# Fitting a nanobody to a helical face of a sigma-70 domain

Exposed aromatic rings are best covered by nonpolar side chains, while the charged groups beside them need water or a polar partner. A binder must meet both demands on this largely helical face of the RNA polymerase sigma-70 region 2 domain-containing protein from Dyadobacter.

Target sequence: MHGTVVVITLGHSHSYMRDEFHFTQQQLELGLKANQRAAFEYFYDLHSPALYGIICKIVPDREKASEILQEAFIEFWQKIRLYDAKSGTIFRWALHIARRIAMERAKDKLPVT

Starting nanobody (VHH): DVQLVESGGGLVQPGGSLRLSCAYSGSTVFIKTIDWYRQAPGKERELVAGINVADADYADSTNYADSVKGRFTISRDSAKNTVYLQMNSLKPEDTAVYYCNARWVFRDIRANYWGQGTQVTVSS

The predicted pose of the binder on its target:
Amino acid sequence: MHGTVVVITLGHSHSYMRDEFHFTQQQLELGLKANQRAAFEYFYDLHSPALYGIICKIVPDREKASEILQEAFIEFWQKIRLYDAKSGTIFRWALHIARRIAMERAKDKLPVT
Amino acid sequence: DVQLVESGGGLVQPGGSLRLSCAYSGSTVFIKTIDWYRQAPGKERELVAGINVADADYADSTNYADSVKGRFTISRDSAKNTVYLQMNSLKPEDTAVYYCNARWVFRDIRANYWGQGTQVTVSS
């Protein structure tokens, strides 16, 4: 028996459909800015593979690339209220942030102290 | 952006009581735990008490350092996004700056947020 969280095993243990609500670009913007959990889950699932791939082209070390992606998503979260659709899609905005972090990490030097 | 504001510190005599508050605000949807830490002068910061705040319907899961069990109680008011530390039977060794910490978790991503701290002084 699963815990108090409503764990709905949707009929079959081998198959469940994630909620595949398709956010339009505008719905995604509004949901992210409103702290909607579903919007963040959708954004992560939709874009993280492509962002990871682009980071890997800058920082080929897979473990470091994963850390950079995690850092990028924290920054997306912190700065989503600054996103403006007139500047392009949420993906292009997120890509700009991810590339900047990856480039900074590619140049990173350990502090000698 | 998650912000934490501690309040309720002050000067109290041994045996006295204080209640600390930690108000958390901003992007709080993924905050999993709120913990109280304290740091006495010249000492390492240490965990005092923690509470799981991730699920509004879940019975609060709490933990305490051995040195405060039975004297301190952590609780929350989810409607106010506030966690409390009720400190009873205070001793001089409880003198410290008390810090609130929020553990933010999304998938494999972790972050910690800290407040500025509130001074608690227990002196005879």
């Amino acid at each position: 028996m699963h815990g108090t969280v409503v764990v709905i095993t949707l009929g079959h243990s081998h198959s469940y459909m994630r909620d595949e609500f398709h956010f339009t670009q505008q719905q995604l913007e509004l949901g992210l800015k409103a702290n909607q959990r579903a919007a963040f889950e959708y954004f992560y699932d939709l874009h993280s593979p492509a962002l990871y791939g682009i980071i890997c082209k800058i920082v080929p070390d897979r473990e470091k690339a994963s850390e950079i992606l995690q850092e990028a998503f924290i920054e997306f979260w912190q700065k989503i209220r600054l996103y403006d659709a007139k500047s392009g899609t949420i993906f292009r905005w997120a890509l700009h942030i991810a590339r900047r972090i990856a480039m900074e990490r590619a140049k990173d030097k350990l502090p000698v102290t | 952006d998650v912000q934490l504001v501690e309040s309720g510190g002050g000067l109290v005599q041994p045996g006295g009581s204080l209640r600390l508050s930690c108000a958390y605000s901003g992007s709080t949807v993924f905050i999993k735990t709120i913990d109280w830490y304290r740091q006495a002068p010249g000492k390492e910061r240490e965990l005092v008490a923690g509470i799981n705040v991730a699920d509004a319907d879940y019975a609060d899961s709490t933990n305490y350092a051995d040195s405060v069990k039975g004297r301190f109680t952590i609780s929350r008011d989810s409607a106010k996004n506030t966690v409390y530390l009720q400190m009873n039977s205070l001793k001089p060794e409880d003198t410290a700056v008390y810090y609130c910490n929020a553990r933010w978790v999304f998938r494999d991503i972790r972050a910690n947020y800290w407040g500025q701290g509130t001074q608690v002084t227990v002196s005879s």

Every structure here, and every gain, loss or tie, is a computational estimate rather than a measurement. Numbering is sequential along each chain, not by an antibody scheme. Swaps are always in the binder, which starts out touching the target through its CDR1 and CDR3 loops. Each variant is built from, and compared with, the best design so far.

## F106H

Binder Phe106, in CDR3, rests against target Phe40, Glu41 and Tyr44. Checked in silico, histidine looks like a large downgrade. No reliable binding arrangement emerges, perhaps because a smaller, more polar ring covers these aromatics poorly.

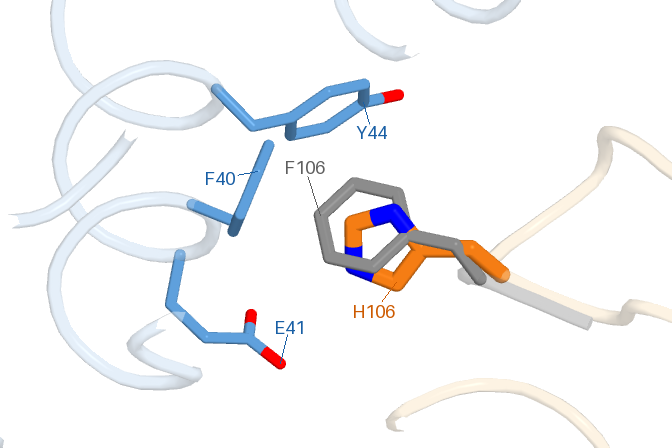
F106H overlaid on the earlier pose, with the old side chain gray, the new one orange, and target Phe40, Glu41 and Tyr44 blue. Only one of the repeated predictions is pictured each time, with dashes for its possible hydrogen bonds; a bond that most other predictions lack is treated as absent in the text.

## W104F

Binder Trp104, also in CDR3, touches target Trp77. Compared with the starting design, phenylalanine produces tighter predicted binding, and the swap is kept. Phe104 reaches target Phe73 and Ile74 as well as Trp77, suggesting that the smaller ring seats better. Binder Val2 also gains target Trp77, while binder Phe106 trades target Phe40 for Phe73.

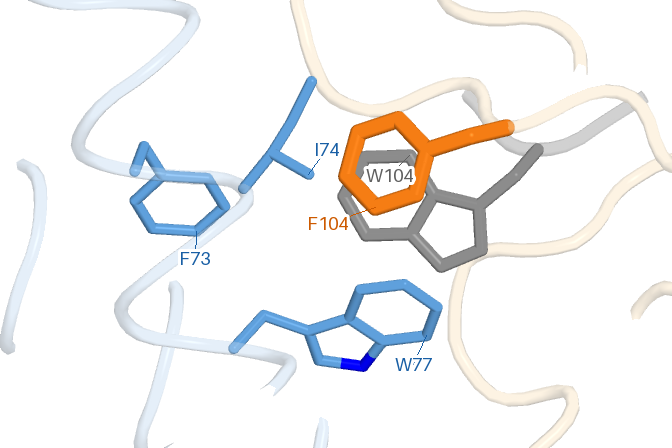
W104F beside target Phe73, Ile74 and Trp77.

## F106L and I109T

Binder Phe106 now meets target Glu41, Tyr44 and Phe73, and binder Ile109 meets target Gln70, Phe73 and Ile74. With leucine and threonine in their places, predicted binding goes down sharply. The nanobody's placement becomes uncertain. Both swaps remove nonpolar surface, so either could be responsible.

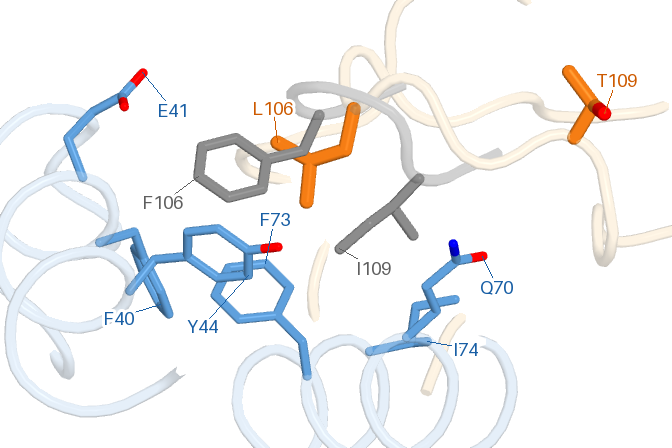
F106L and I109T overlaid on the earlier pose, near target Tyr44, Gln70, Phe73 and Ile74.

## S27W and R107V

Binder Ser27, in CDR1, touches target Asn35, while binder Arg107 forms salt bridges with target Glu41 and Asp45. Modelled together, tryptophan and valine look like a major downgrade. No dependable complex results. The cause could be added bulk, lost charge pairing or both.

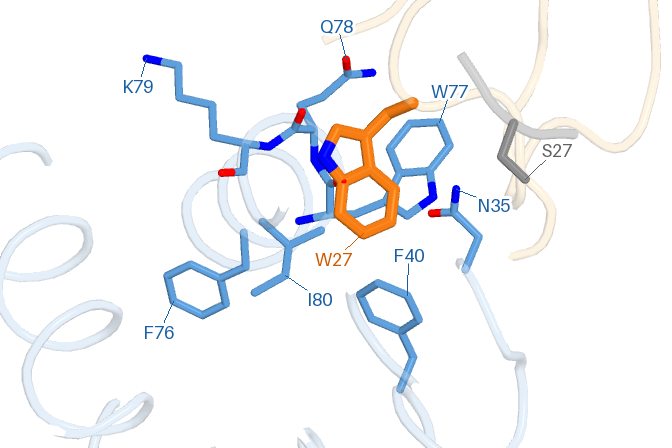
S27W overlaid on the earlier pose, near target Asn35, Phe40 and Trp77.

## R107H

This swap alone replaces the binder arginine that pairs with target Glu41 and Asp45. Against the best design so far, it produces looser predicted binding. His107 hydrogen-bonds to target Glu41 and touches Tyr44, but the salt bridges vanish, and binder Phe104 and Phe106 lose target Phe73. A short, mostly neutral side chain probably serves this acidic patch less well.

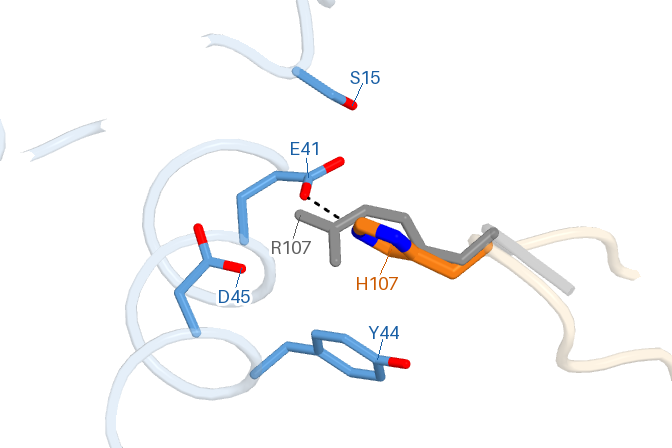
R107H beside target Glu41, Tyr44 and Asp45.

## F30Q

Binder Phe30, in CDR1, sits among target Arg37, Phe40 and Trp77. With glutamine there, computed binding drops steeply. The model cannot place the nanobody with confidence, plausibly because a flexible amide is a poor substitute for a ring among aromatics.

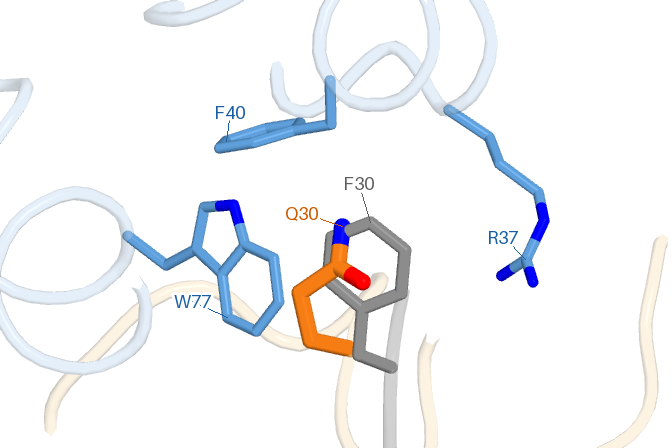
F30Q beside target Arg37, Phe40 and Trp77.

## F30W

Tryptophan enlarges the binder ring that contacts target Arg37, Phe40 and Trp77. Checked computationally, it looks like a large downgrade. Again no trustworthy pose appears. Aromatic character alone seems insufficient, and the fused rings may be too big for the space.

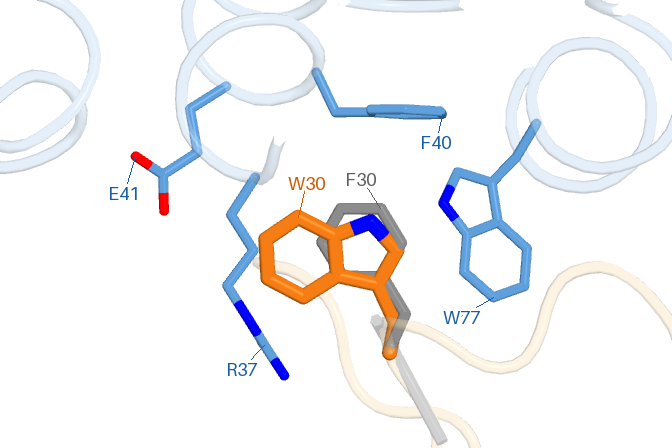
F30W beside target Arg37, Phe40, Glu41 and Trp77.

## D55F and F106L

Binder Asp55, in CDR2, has no consistent target contact, whereas binder Phe106 lies against target Glu41, Tyr44 and Phe73. The paired swaps produce far looser predicted binding, with no settled geometry. Both variants containing Leu106 fare badly, which casts suspicion on it, although neither tests it alone.

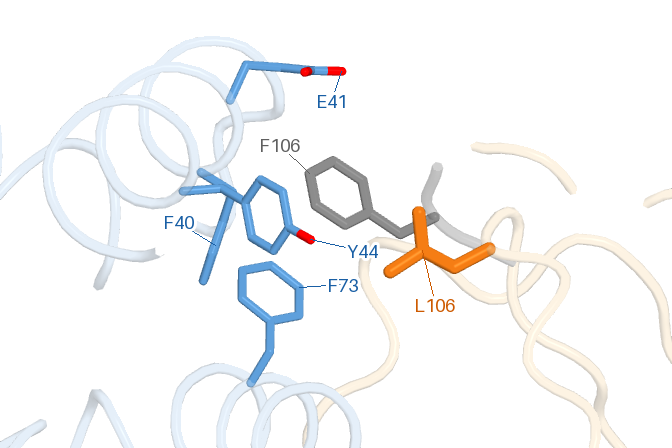
F106L overlaid on the earlier pose, near target Phe40, Glu41, Tyr44 and Phe73.

## F106Y

Tyrosine adds just a hydroxyl to the binder ring lying against target Glu41, Tyr44 and Phe73. Predicted binding goes far down, and the pose becomes unreliable. Together with the histidine and leucine variants, this suggests a site sensitive to both shape and polarity.

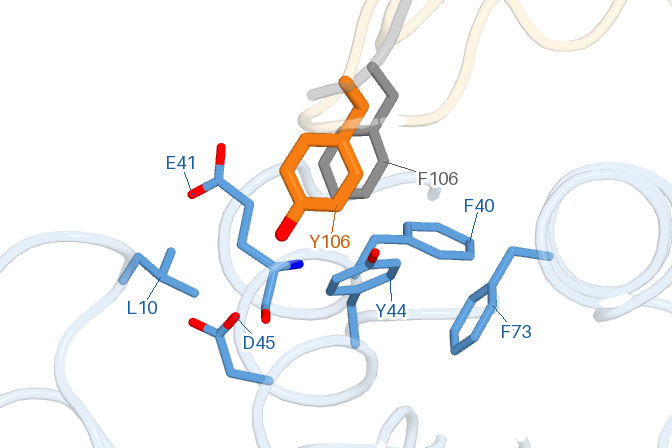
F106Y beside target Phe40, Glu41, Tyr44 and Phe73.

## A111W

Binder Ala111, in CDR3, only grazes target Ile74. In silico, tryptophan looks like a large upgrade, and it is carried forward with W104F. Trp111 lies against target Ile74 and Trp77, probably burying surface that a methyl group leaves open. There are costs: binder Phe104 loses target Phe73 and Ile74, and binder Val29 loses its backbone hydrogen bond to target Arg37.

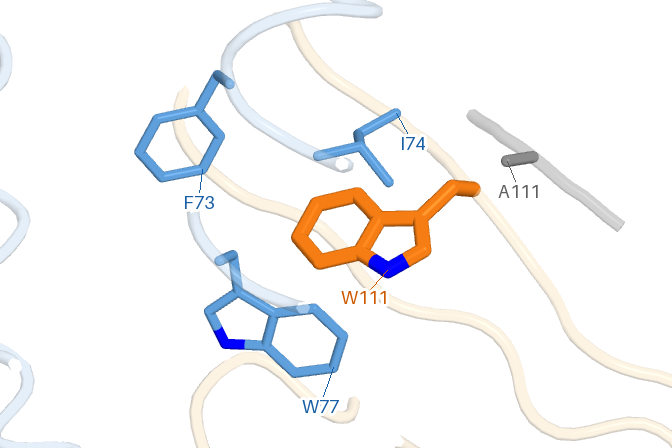
A111W beside target Phe73, Ile74 and Trp77.

## V29E

Binder Val29, in CDR1, leans on target Arg37 and Trp77. Compared with the best design so far, glutamate produces much looser predicted binding. No clear pose remains. An acid could in principle pair with the arginine, but stripping water from a charge beside the tryptophan may cost more than that returns.

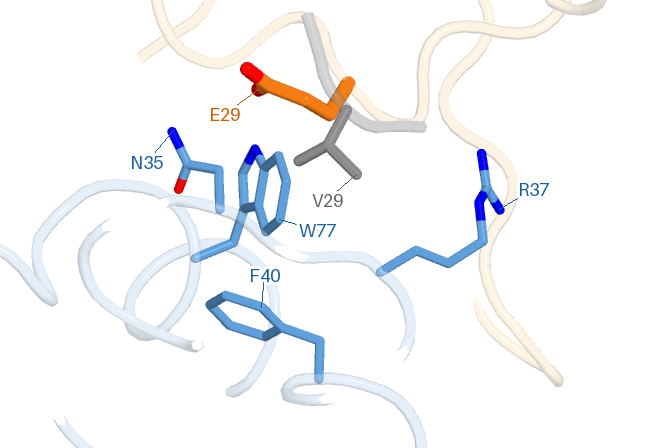
V29E beside target Asn35, Arg37, Phe40 and Trp77.

## S27N and Y113F

Binder Ser27 hydrogen-bonds to target Asn35, binder Tyr113 in CDR3 hydrogen-bonds to target Gln78, and both touch target Trp77. With asparagine and phenylalanine, predicted binding goes up, and both swaps join W104F and A111W.

Asn27 keeps the bond to target Asn35 and adds one to the backbone of Trp77. Phe113 gives up its hydrogen bond but contacts target Ile74, Trp77 and Gln78. Target Trp77 also gains binder Ile31 and a hydrogen bond with the Val29 backbone, while losing packing from binder Val29 and Trp111. The amide's longer reach and the less polar ring may both help, but their shares cannot be separated here.

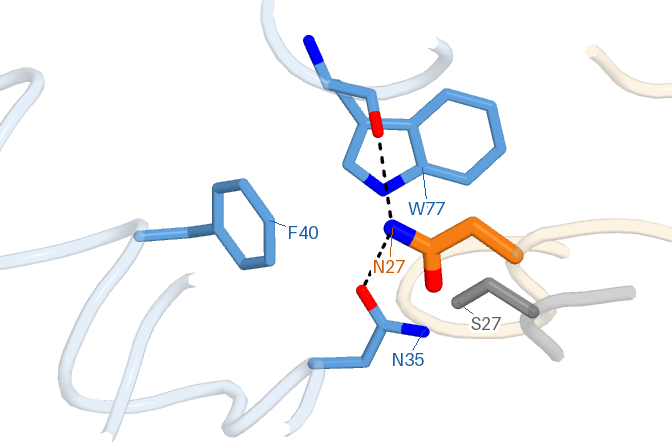
S27N beside target Asn35, Phe40 and Trp77.

## F104W and I109V

Binder Phe104 once more touches target Phe73, Ile74 and Trp77, and binder Ile109 spans target Tyr44, Gln70, Phe73 and Ile74. In the model, tryptophan plus valine looks like a severe downgrade. Neither new residue reaches target Phe73, and Val109 also loses target Tyr44. Binder Asn27 loses its bond to the target backbone. Poorer coverage of Phe73 is a plausible cause, and either swap could contribute.

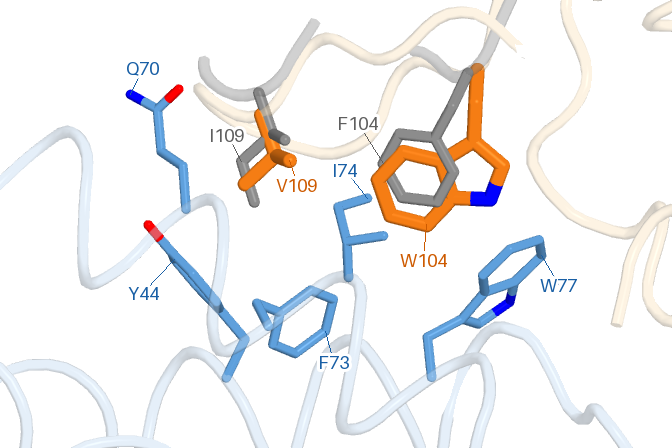
F104W and I109V beside target Tyr44, Gln70, Phe73, Ile74 and Trp77.

## F30V

Valine puts a small, branched side chain where binder Phe30 meets target Arg37, Phe40 and Trp77. It produces far looser computed binding and leaves the pose in doubt. Considered with glutamine and tryptophan, it suggests that this position needs phenylalanine's size and flat shape as well as its nonpolar character.

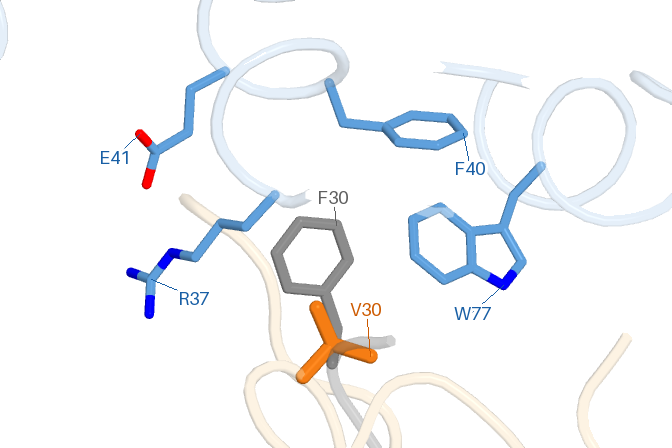
F30V beside target Arg37, Phe40, Glu41 and Trp77.

## D108T and I109L

Binder Asp108 hydrogen-bonds to target Tyr44, and its neighbour Ile109 contacts target Tyr44, Gln70, Phe73 and Ile74. With threonine and leucine, predicted binding goes down. Thr108 loses the hydrogen bond and just brushes target Gln70, while Leu109 misses target Ile74. Either loss may outweigh a new bond from the backbone of binder Arg110 to target Gln70.

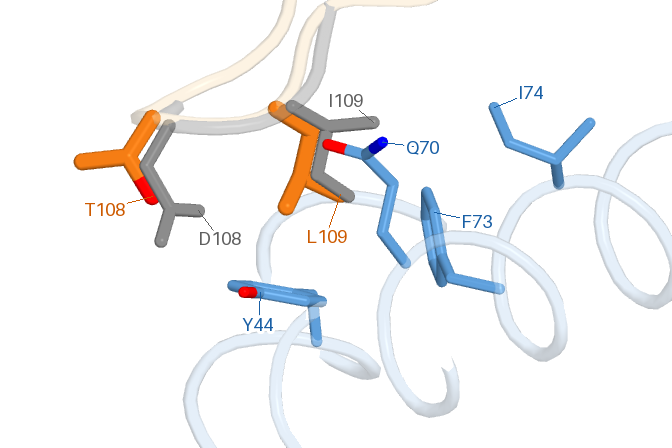
D108T and I109L beside target Tyr44, Gln70, Phe73 and Ile74.

## N27A

Binder Asn27 hydrogen-bonds to target Asn35 and the Trp77 backbone. Checked in silico, alanine looks like a large downgrade. Ala27 still touches target Trp77, but those bonds disappear, the pose shifts, and binder Val2 loses target Trp77 and Gln78. New backbone hydrogen bonds from binder Thr28 and Val29 apparently cannot compensate, so the amide probably helps hold CDR1 in position.

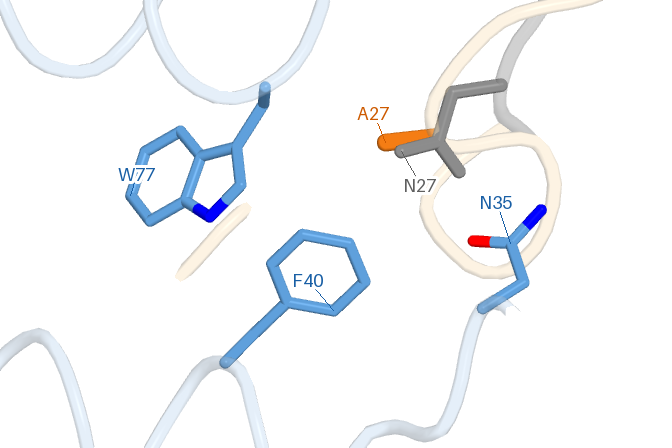
N27A beside target Asn35, Phe40 and Trp77.

## D108S

Serine replaces binder Asp108, the hydrogen-bond partner of target Tyr44. Compared with the best design so far, it produces roughly equivalent predicted binding, and aspartate stays. Ser108 only skims target Tyr44 and Gln70, so the bond seems dispensable. That hints, without proof, that leucine was the costlier half of D108T with I109L.

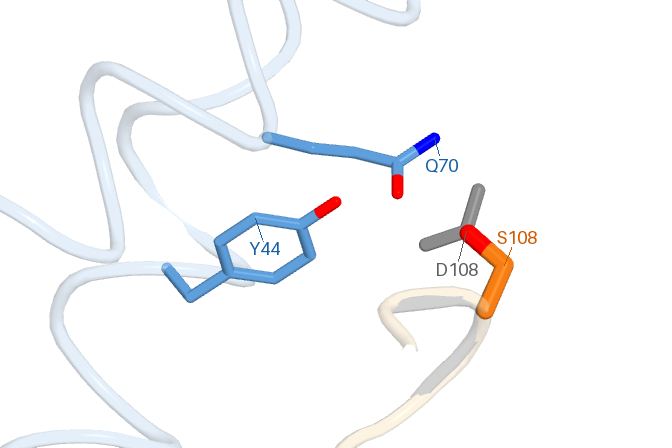
D108S beside target Tyr44 and Gln70.

## F104W and F113Q

Binder Phe104 covers target Phe73, Ile74 and Trp77, and binder Phe113 covers target Ile74, Trp77 and Gln78. With tryptophan and glutamine, predicted binding falls sharply. Trp104 retains only target Trp77, Gln113 scarcely reaches target Gln78, and binder Val2 loses its packing too. Thinner nonpolar coverage around target Ile74 is a likely cause, to which both swaps may contribute.

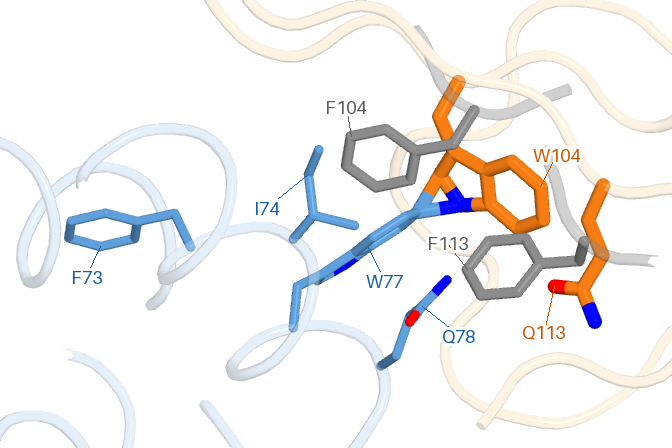
F104W and F113Q beside target Phe73, Ile74, Trp77 and Gln78.

## F104L and D108E

Leucine replaces the binder ring on target Phe73, Ile74 and Trp77, while glutamate lengthens the binder acid bonded to target Tyr44. Computationally, the pair looks like a large downgrade. Glu108 preserves the hydrogen bond, but Leu104 keeps only target Trp77. The missing ring is therefore the likelier cause, although this variant does not isolate it.

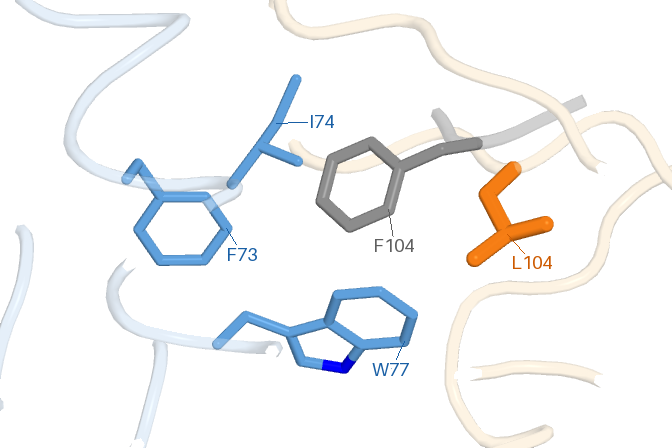
F104L beside target Phe73, Ile74 and Trp77.

## S27N, W104F, A111W and Y113F together

The best design overall carries these four swaps and is predicted to bind far better than the start, with a confidently modelled interface.

Final sequence: DVQLVESGGGLVQPGGSLRLSCAYSGNTVFIKTIDWYRQAPGKERELVAGINVADADYADSTNYADSVKGRFTISRDSAKNTVYLQMNSLKPEDTAVYYCNARFVFRDIRWNFWGQGTQVTVSS

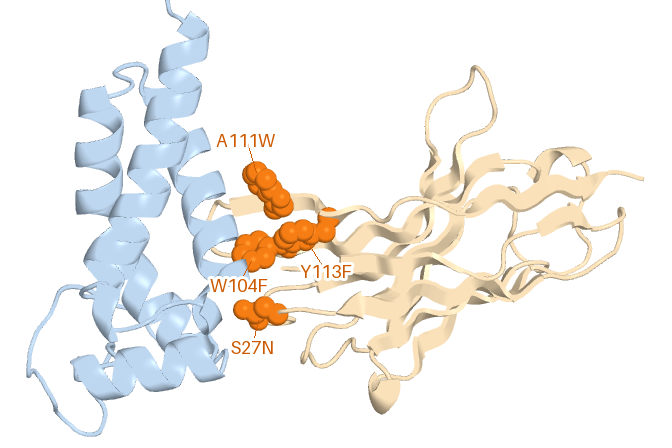
The whole final complex, with the target pale blue, the binder pale orange and the side chains that differ from the start as orange spheres.

## What this target wants from a binder

The predictions favor close nonpolar coverage of target Phe40, Tyr44, Phe73, Ile74 and Trp77. Phenylalanine at binder positions 30, 104 and 106 supplies much of it, and tryptophan at 111, which finally rests on target Glu71 and Ile74, extends it. Isoleucine at 109 and phenylalanine at 113 also appear suitable, though that evidence comes from paired swaps.

At the polar margins, the predictions favor binder Asn27 for hydrogen bonds to target Asn35 and the Trp77 backbone, and binder Arg107 opposite target Glu41 and Asp45. Binder position 108 accepts serine about as well as aspartate.

They argue against glutamate at binder position 29, alanine at 27, losing the positive charge at 107, and resizing or adding polarity to the rings at 30 and 106. Bulk is favored only where there seems to be room: tryptophan helps at 111, where alanine hardly reaches the target, yet does worse than phenylalanine at 30 and 104.